User: This site on a DUF2237 domain-containing protein mixes exposed hydrophobic side chains with charged groups and open loop backbone. How does a minibinder cover the greasy parts while satisfying the polar ones?

Target: MPFHPDPKINGLNVLGEPLASCCFSPITGYFRNGFCHTATTDLGQHTVCAEMTSEFLNFSQKVGNDLITPLPEHGFPGLQPGDFWCLCVTRWVEAYQNDMAPRVKLQACHQAVLAYVPLDLLMEYAV

Starting binder: QSLQELYNELVRLFRAGDKEGAKRTARKILDRFRANSLRQFRRFPRGAREARRLYEELTRRAEEADRRGDEEGLKEAISEAILFQLQNQ

Structure prediction before any mutation:
């Protein structure tokens, strides 16, 4: 199965290679397993391994995706500049439309992103 | 006004016995979550459908909790909105 529910089995990234890990500290991903895996239950599609910057974090907070404020009761530590995060493709596209898209680790972006963002565009934002 | 400021205001109004203020403030909080989710899922019909379903239910539950003077029910409804947003970062 090309995209399976087992978070430990890697799918392909946007380059057609085995999906690389995004980040383990902070631990990210829809399954909180460090990989930008996805599943049919993943409404926003956590497929974009994005590098956090102060500029993006502030923008994201302003538009309603607060990635800065810790929510310890929910296991979310808050993000800092320099962290990588499996961002929902919905949120990456929103940022792009506002000229605020963060850079991405192509090898850790799940191929499902390509249904929404062409590879040539993602490559312009490669870290 | 931030969501945190609105939440703090809600708690204050509820504990002051201002039921109409609490009802209005809870609705404002949930409407802001709803608007954010629907904007996020503008091009994602399944997400938009789930968000609408969730916020209809949470609004109804918050109104019922406010009518009963149930502070924990109000907080629970808002906590579920927070969790939904967290699950879609």
């Amino acid at each position: 199965m090309p995209f399976h529910p087992d978070p430990k089995i890697n799918g392909l990234n946007v380059l057609g290679e085995p999906l690389a890990s995004c980040c383990f500290s902070p631990i990210t991903g829809y399954f909180r397993n460090g990989f930008c895996h996805t599943a049919t239950t993943d409404l926003g599609q956590h497929t974009v391994c994005a590098e956090m910057t102060s500029e993006f974090l502030n923008f994201s907070q302003k538009v309603g995706n607060d990635l800065i404020t810790p929510l310890p009761e929910h296991g979310f530590p808050g993000l800092q500049p320099g962290d990588f995060w499996c961002l929902c493709v919905t949120r990456w596209v929103e940022a792009y439309q506002n000229d605020m898209a963060p850079r991405v680790k192509l090898q850790a972006c799940h191929q499902a992103v390509l249904a929404y963002v062409p590879l040539d565009l993602l490559m312009e934002y490669a870290v | 006004q931030s969501l945190q400021e609105l939440y703090n205001e809600l708690v204050r109004l509820f504990r002051a016995g201002d039921k109409e203020g609490a009802k209005r403030t809870a609705r404002k909080i949930l409407d802001r979550f709803r608007a954010n989710s629907l904007r996020q899922f503008r091009r994602f019909p399944r997400g938009a459908r789930e968000a609408r379903r969730l916020y209809e239910e949470l609004t109804r539950r918050a109104e019922e909790a406010d009518r009963r003077g149930d502070e924990e029910g109000l907080k629970e409804a808002i906590s579920e909105a927070i969790l939904f947003q967290l699950q879609n970062q």

Reply: It needs both shape and chemistry to match, because burying a polar group without a partner is costly. All structures here, and all verdicts on stronger, weaker or unchanged binding, come from computation rather than measurement.

User: Binder Q85, in helix 4, hydrogen-bonds to the backbone of target G64. What does Q85L do?

Reply: The swap is predicted to weaken binding. Leucine finds no lasting partner, and its inability to make that hydrogen bond probably explains the loss.

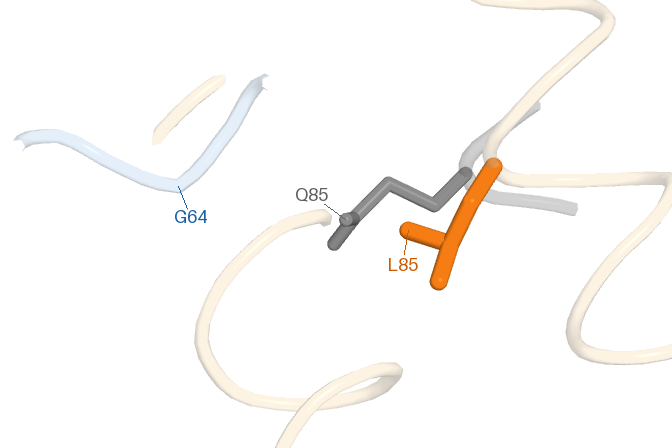
Q85L near target G64, with the old side chain gray, the new one orange and target residues blue. Only one of the repeated predictions is pictured each time, with dashes for its possible hydrogen bonds; the text goes by what most predictions agree on, which may be fewer bonds.

User: And R39F with Q85R? Binder R39, in helix 2, bonds to target V63's backbone and forms a salt bridge with E94, but lies near the target's like-charged R91.

Reply: The modelled interface deteriorates sharply, and no reliable binding arrangement emerges. Phenylalanine cannot replace those polar contacts, and arginine may fit poorly at 85, but their effects cannot be separated.

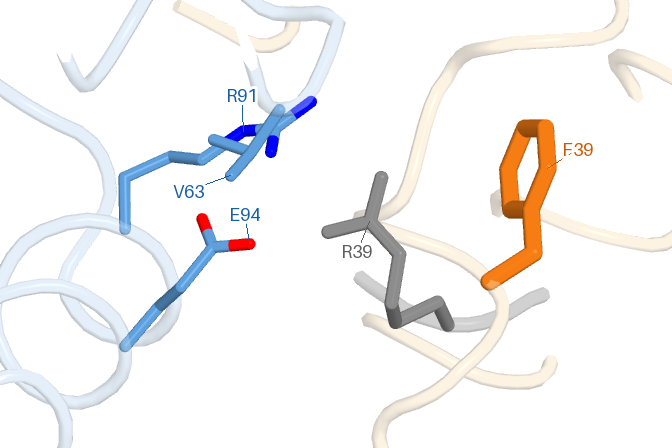
R39F with target V63, R91 and E94.

User: Binder I82, in helix 4, only grazes target L71. How does I82H fare?

Reply: It is expected to reduce affinity. Histidine also just grazes L71, while binder L86 loses contact with target F76. The polar ring may disturb neighbouring hydrophobic packing.

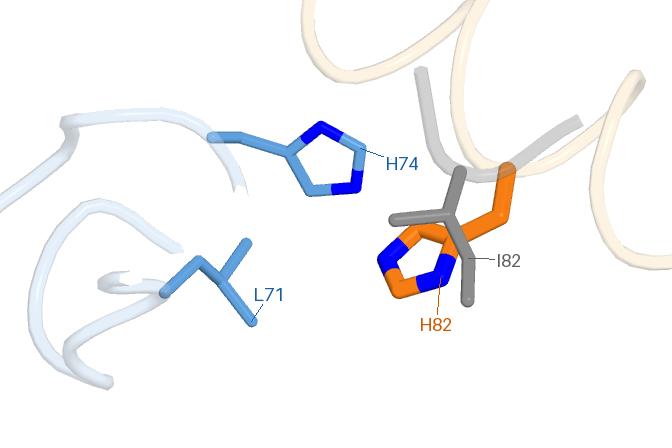
I82H with target L71 and H74.

User: Binder F41, in helix 2, rests against target L43. What about F41L?

Reply: This mutant is predicted to bind worse. Leucine still reaches target L43 and nearby contacts rearrange, so the cause is unclear; the broader ring may cover that residue better.

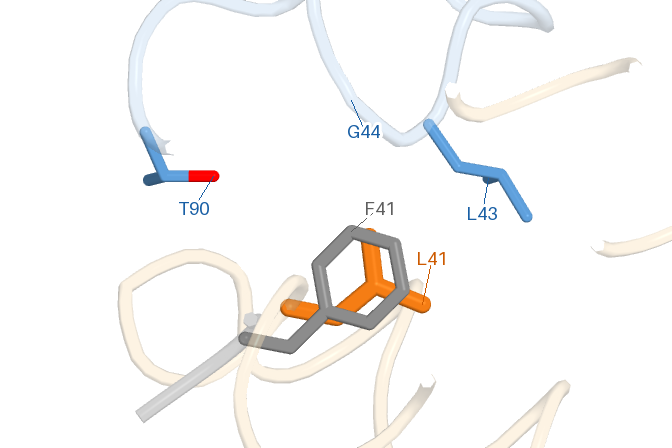
F41L with target L43, G44 and T90.

User: Binder F84 meets the same leucine from helix 4. What happens with F84V?

Reply: The swap is predicted to destabilize the complex greatly. Valine makes no steady contact, and binder N36 and R39 lose their bonds to target R91 and E94. The short side chain probably leaves a gap that changes how the binder sits.

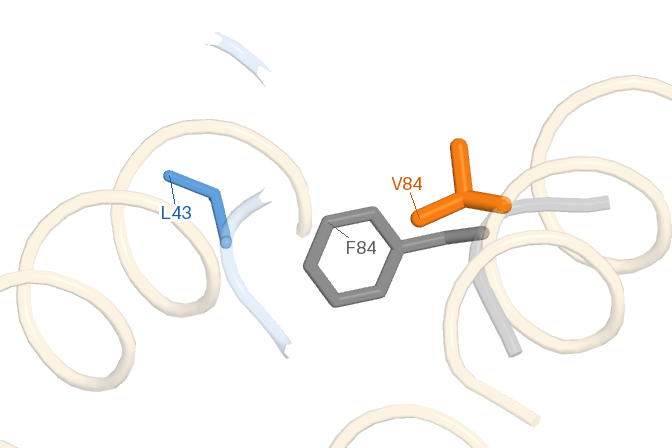
F84V beside target L43.

User: Binder N36, in helix 2, lies against target G64 and hydrogen-bonds to its backbone and to target R91. How about N36D?

Reply: The modelled interface improves, making this the running best. Aspartate gives up the backbone bond but stays against G64 and forms a salt bridge with R91, which also gains hydrogen bonds from binder Q40 and N88. A negative charge likely suits this spot beside the arginine.

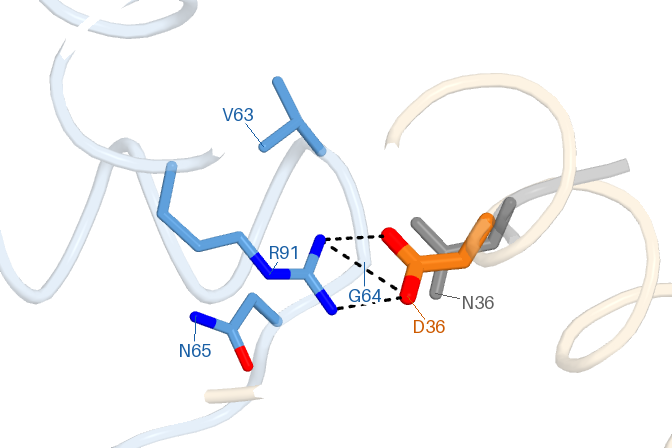
N36D with target V63, G64, N65 and R91.

User: With D36 in place, what does F84L do to the ring's contact with target L43?

Reply: The mutant is predicted to bind far worse. Leucine fails to hold that contact, and binder R46 loses its hold on target T40 and L43. Together with valine, this suggests that hydrophobicity is insufficient without the ring's reach and shape.

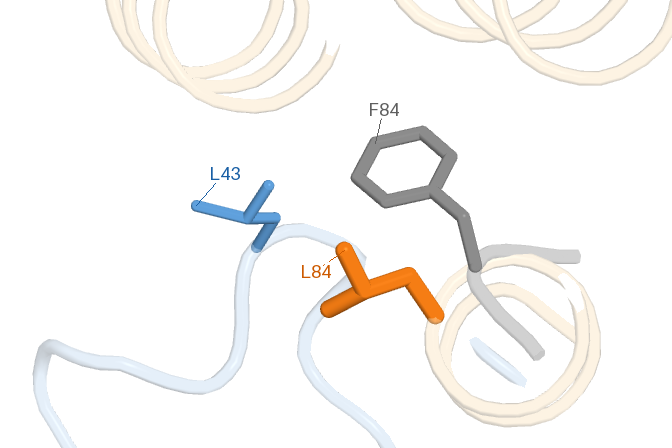
F84L beside target L43.

User: Binder S2, in the opening loop, has no steady target contact. And S2T?

Reply: Predicted binding is essentially unchanged, so the running best keeps serine. Threonine finds no partner either, which probably explains why the extra methyl matters little.

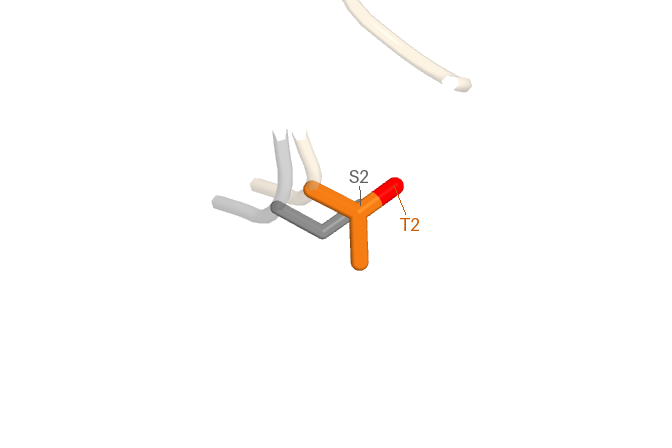
S2T, with no target residue close enough to be drawn.

User: Binder R39 touches target V63, bonds to its backbone and pairs with E94, still close to R91. What does R39H alone do?

Reply: It is predicted to strengthen binding and joins D36 in the running best. Histidine hydrogen-bonds to target E94, and a mostly neutral ring plausibly relieves repulsion from R91 while keeping a polar partner. Binder helix 1 also gains contacts, with E5 on target T69 and Y7 on target L71 and E73.

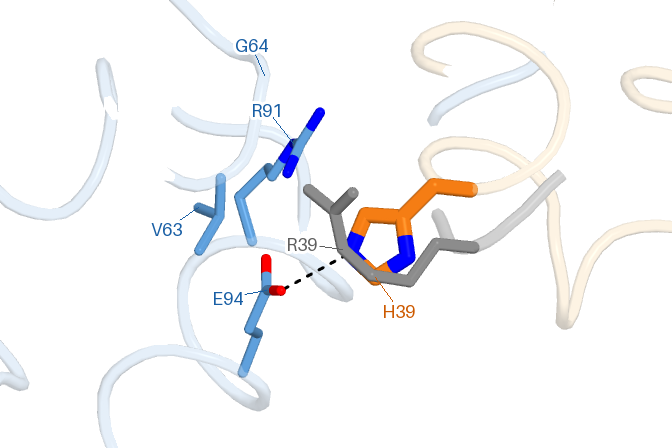
R39H with target V63, G64, R91 and E94.

User: What about R42Q with N88S? Binder R42, in a loop, brushes target T90 and E94, while N88, in helix 4, lightly touches target L43, G44, H46 and C88.

Reply: The pair is expected to reduce affinity substantially. Q42 has no steady contact. S88 bonds to target R91, but binder L86, Q87 and Q89 lose hydrogen bonds to target R32, Y30 and D66. The binder's tail may be displaced, though neither swap can be blamed individually.

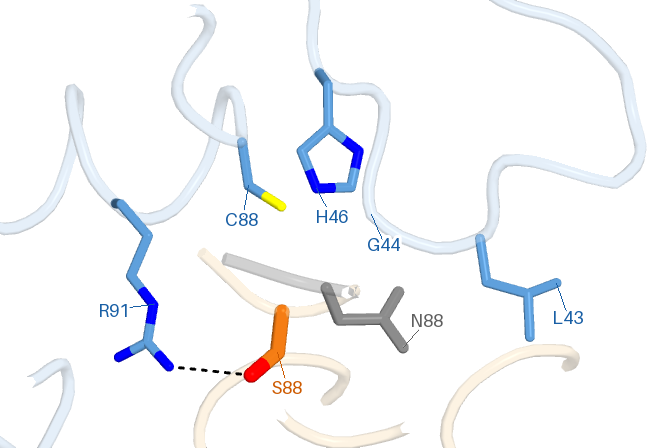
N88S with target L43, G44, H46, C88 and R91.

User: And N88I alone, replacing that lightly touching asparagine?

Reply: The modelled interface deteriorates markedly. The backbone of I88 bonds to target R91, the binder shifts, and its S2 and Q4 lose hydrogen bonds to target D66. Asparagine's particular size and polarity may matter more than its faint contacts suggest.

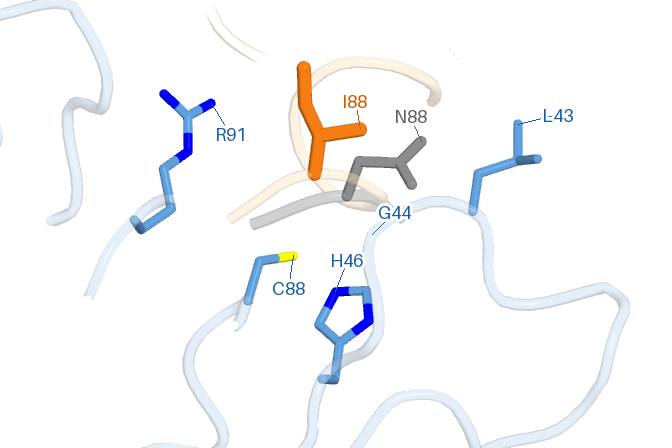
N88I with target L43, G44, H46, C88 and R91.

User: Binder G47, in helix 3, skims target L43. What follows from G47N?

Reply: It is predicted to destabilize the complex. Asparagine bonds to L43's backbone, but binder F44 loses contact with target G44 and V89. The added bulk probably crowds a close fit.

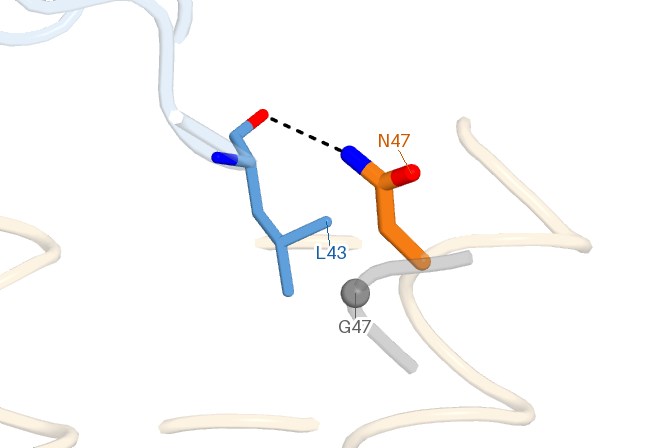
G47N beside target L43.

User: In the running best, binder D36 sits against target G64. How does D36R do?

Reply: It is predicted to weaken binding severely. Arginine still touches G64, while binder Q40 loses its backbone bond to target T90. A long, positive side chain near target R91 is the likely problem, consistent with the earlier gain from aspartate.

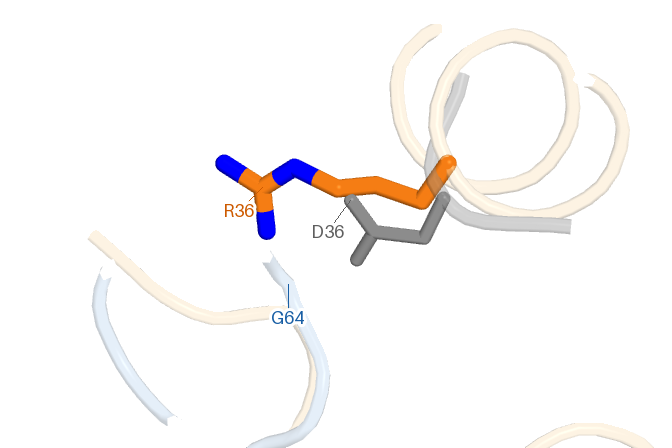
D36R beside target G64.

User: Binder L86, in helix 4, nestles against target L71, H74 and F76, and its backbone bonds to R32. What about L86Q?

Reply: This mutant is predicted to bind much worse, and the model cannot place it with confidence. A polar amide is presumably a poor substitute for leucine in this largely hydrophobic patch.

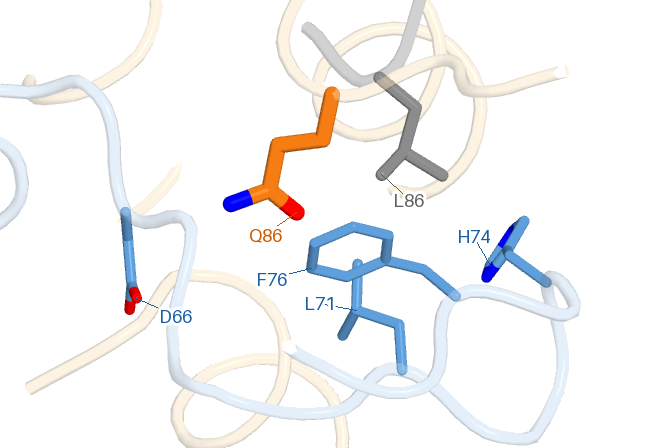
L86Q laid onto the earlier design's pose, with target D66, L71, H74 and F76.

User: And Q4Y with Q87R? Binder Q4, in helix 1, touches target D66, T69 and L71, bonding to the backbone of D66 and T69. Binder Q87, in helix 4, lies on target Y30 and bonds to its backbone and to H46.

Reply: Together they are expected to enhance affinity, and both enter the running best. Y4 gives up the hydrogen bonds but extends its packing to target F76. R87 also loses its bonds and stays against Y30, while binder Q89 gains contacts with target R32 and W85. Wider aromatic coverage or an arginine-aromatic interaction could help, but neither swap is isolated.

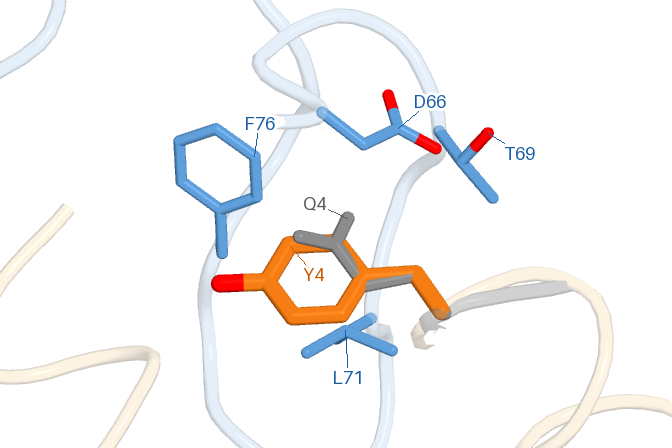
Q4Y with target D66, T69, L71 and F76.

User: Binder R42 still only brushes target T90 and E94. What does R42M do?

Reply: Predicted affinity stays about level, and arginine is retained. Methionine makes no steady contact, suggesting that this position contributes little. That hints, without proof, that N88S drove the earlier pair's loss.

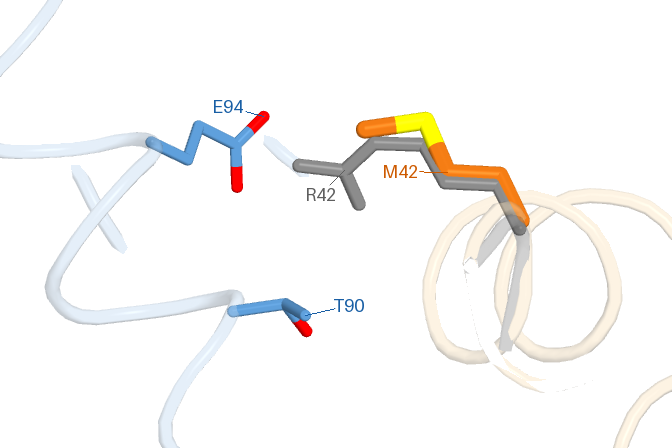
R42M with target T90 and E94.

User: Which design is best overall?

Reply: The one carrying Q4Y, N36D, R39H and Q87R. It is predicted to bind far better than the start, with a confidently modelled interface.

Final binder: QSLYELYNELVRLFRAGDKEGAKRTARKILDRFRADSLHQFRRFPRGAREARRLYEELTRRAEEADRRGDEEGLKEAISEAILFQLRNQ

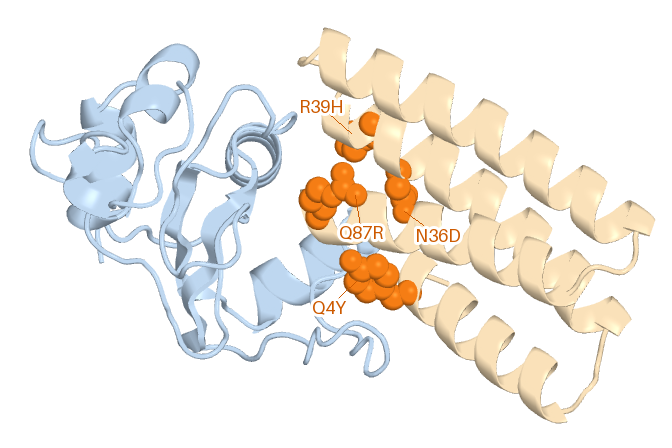
The whole final complex, with the target pale blue, the binder pale orange and side chains that differ from the start as orange spheres.

User: So what does this target want from a binder?

Reply: The predictions favor aromatic rings at binder 41 and especially 84 around target L43, with glycine at binder 47 leaving room. They favor hydrophobic leucine at binder 86 against target H74 and F76, with isoleucine nearby at 82. Binder Y4 on the same patch and R87 on target Y30 are supported only as a pair.

Near target R91 and E94, they favor aspartate at binder 36 and a polar, mostly neutral histidine at 39. Amides suit binder 85 and 88, while 2 and 42 appear tolerant.

They argue against positive charge beside target R91, smaller aliphatic replacements for the rings, polar side chains at binder 82 or 86, and hydrophobic ones at 85 or 88. A new hydrogen bond is not necessarily a predicted gain when the surrounding packing suffers.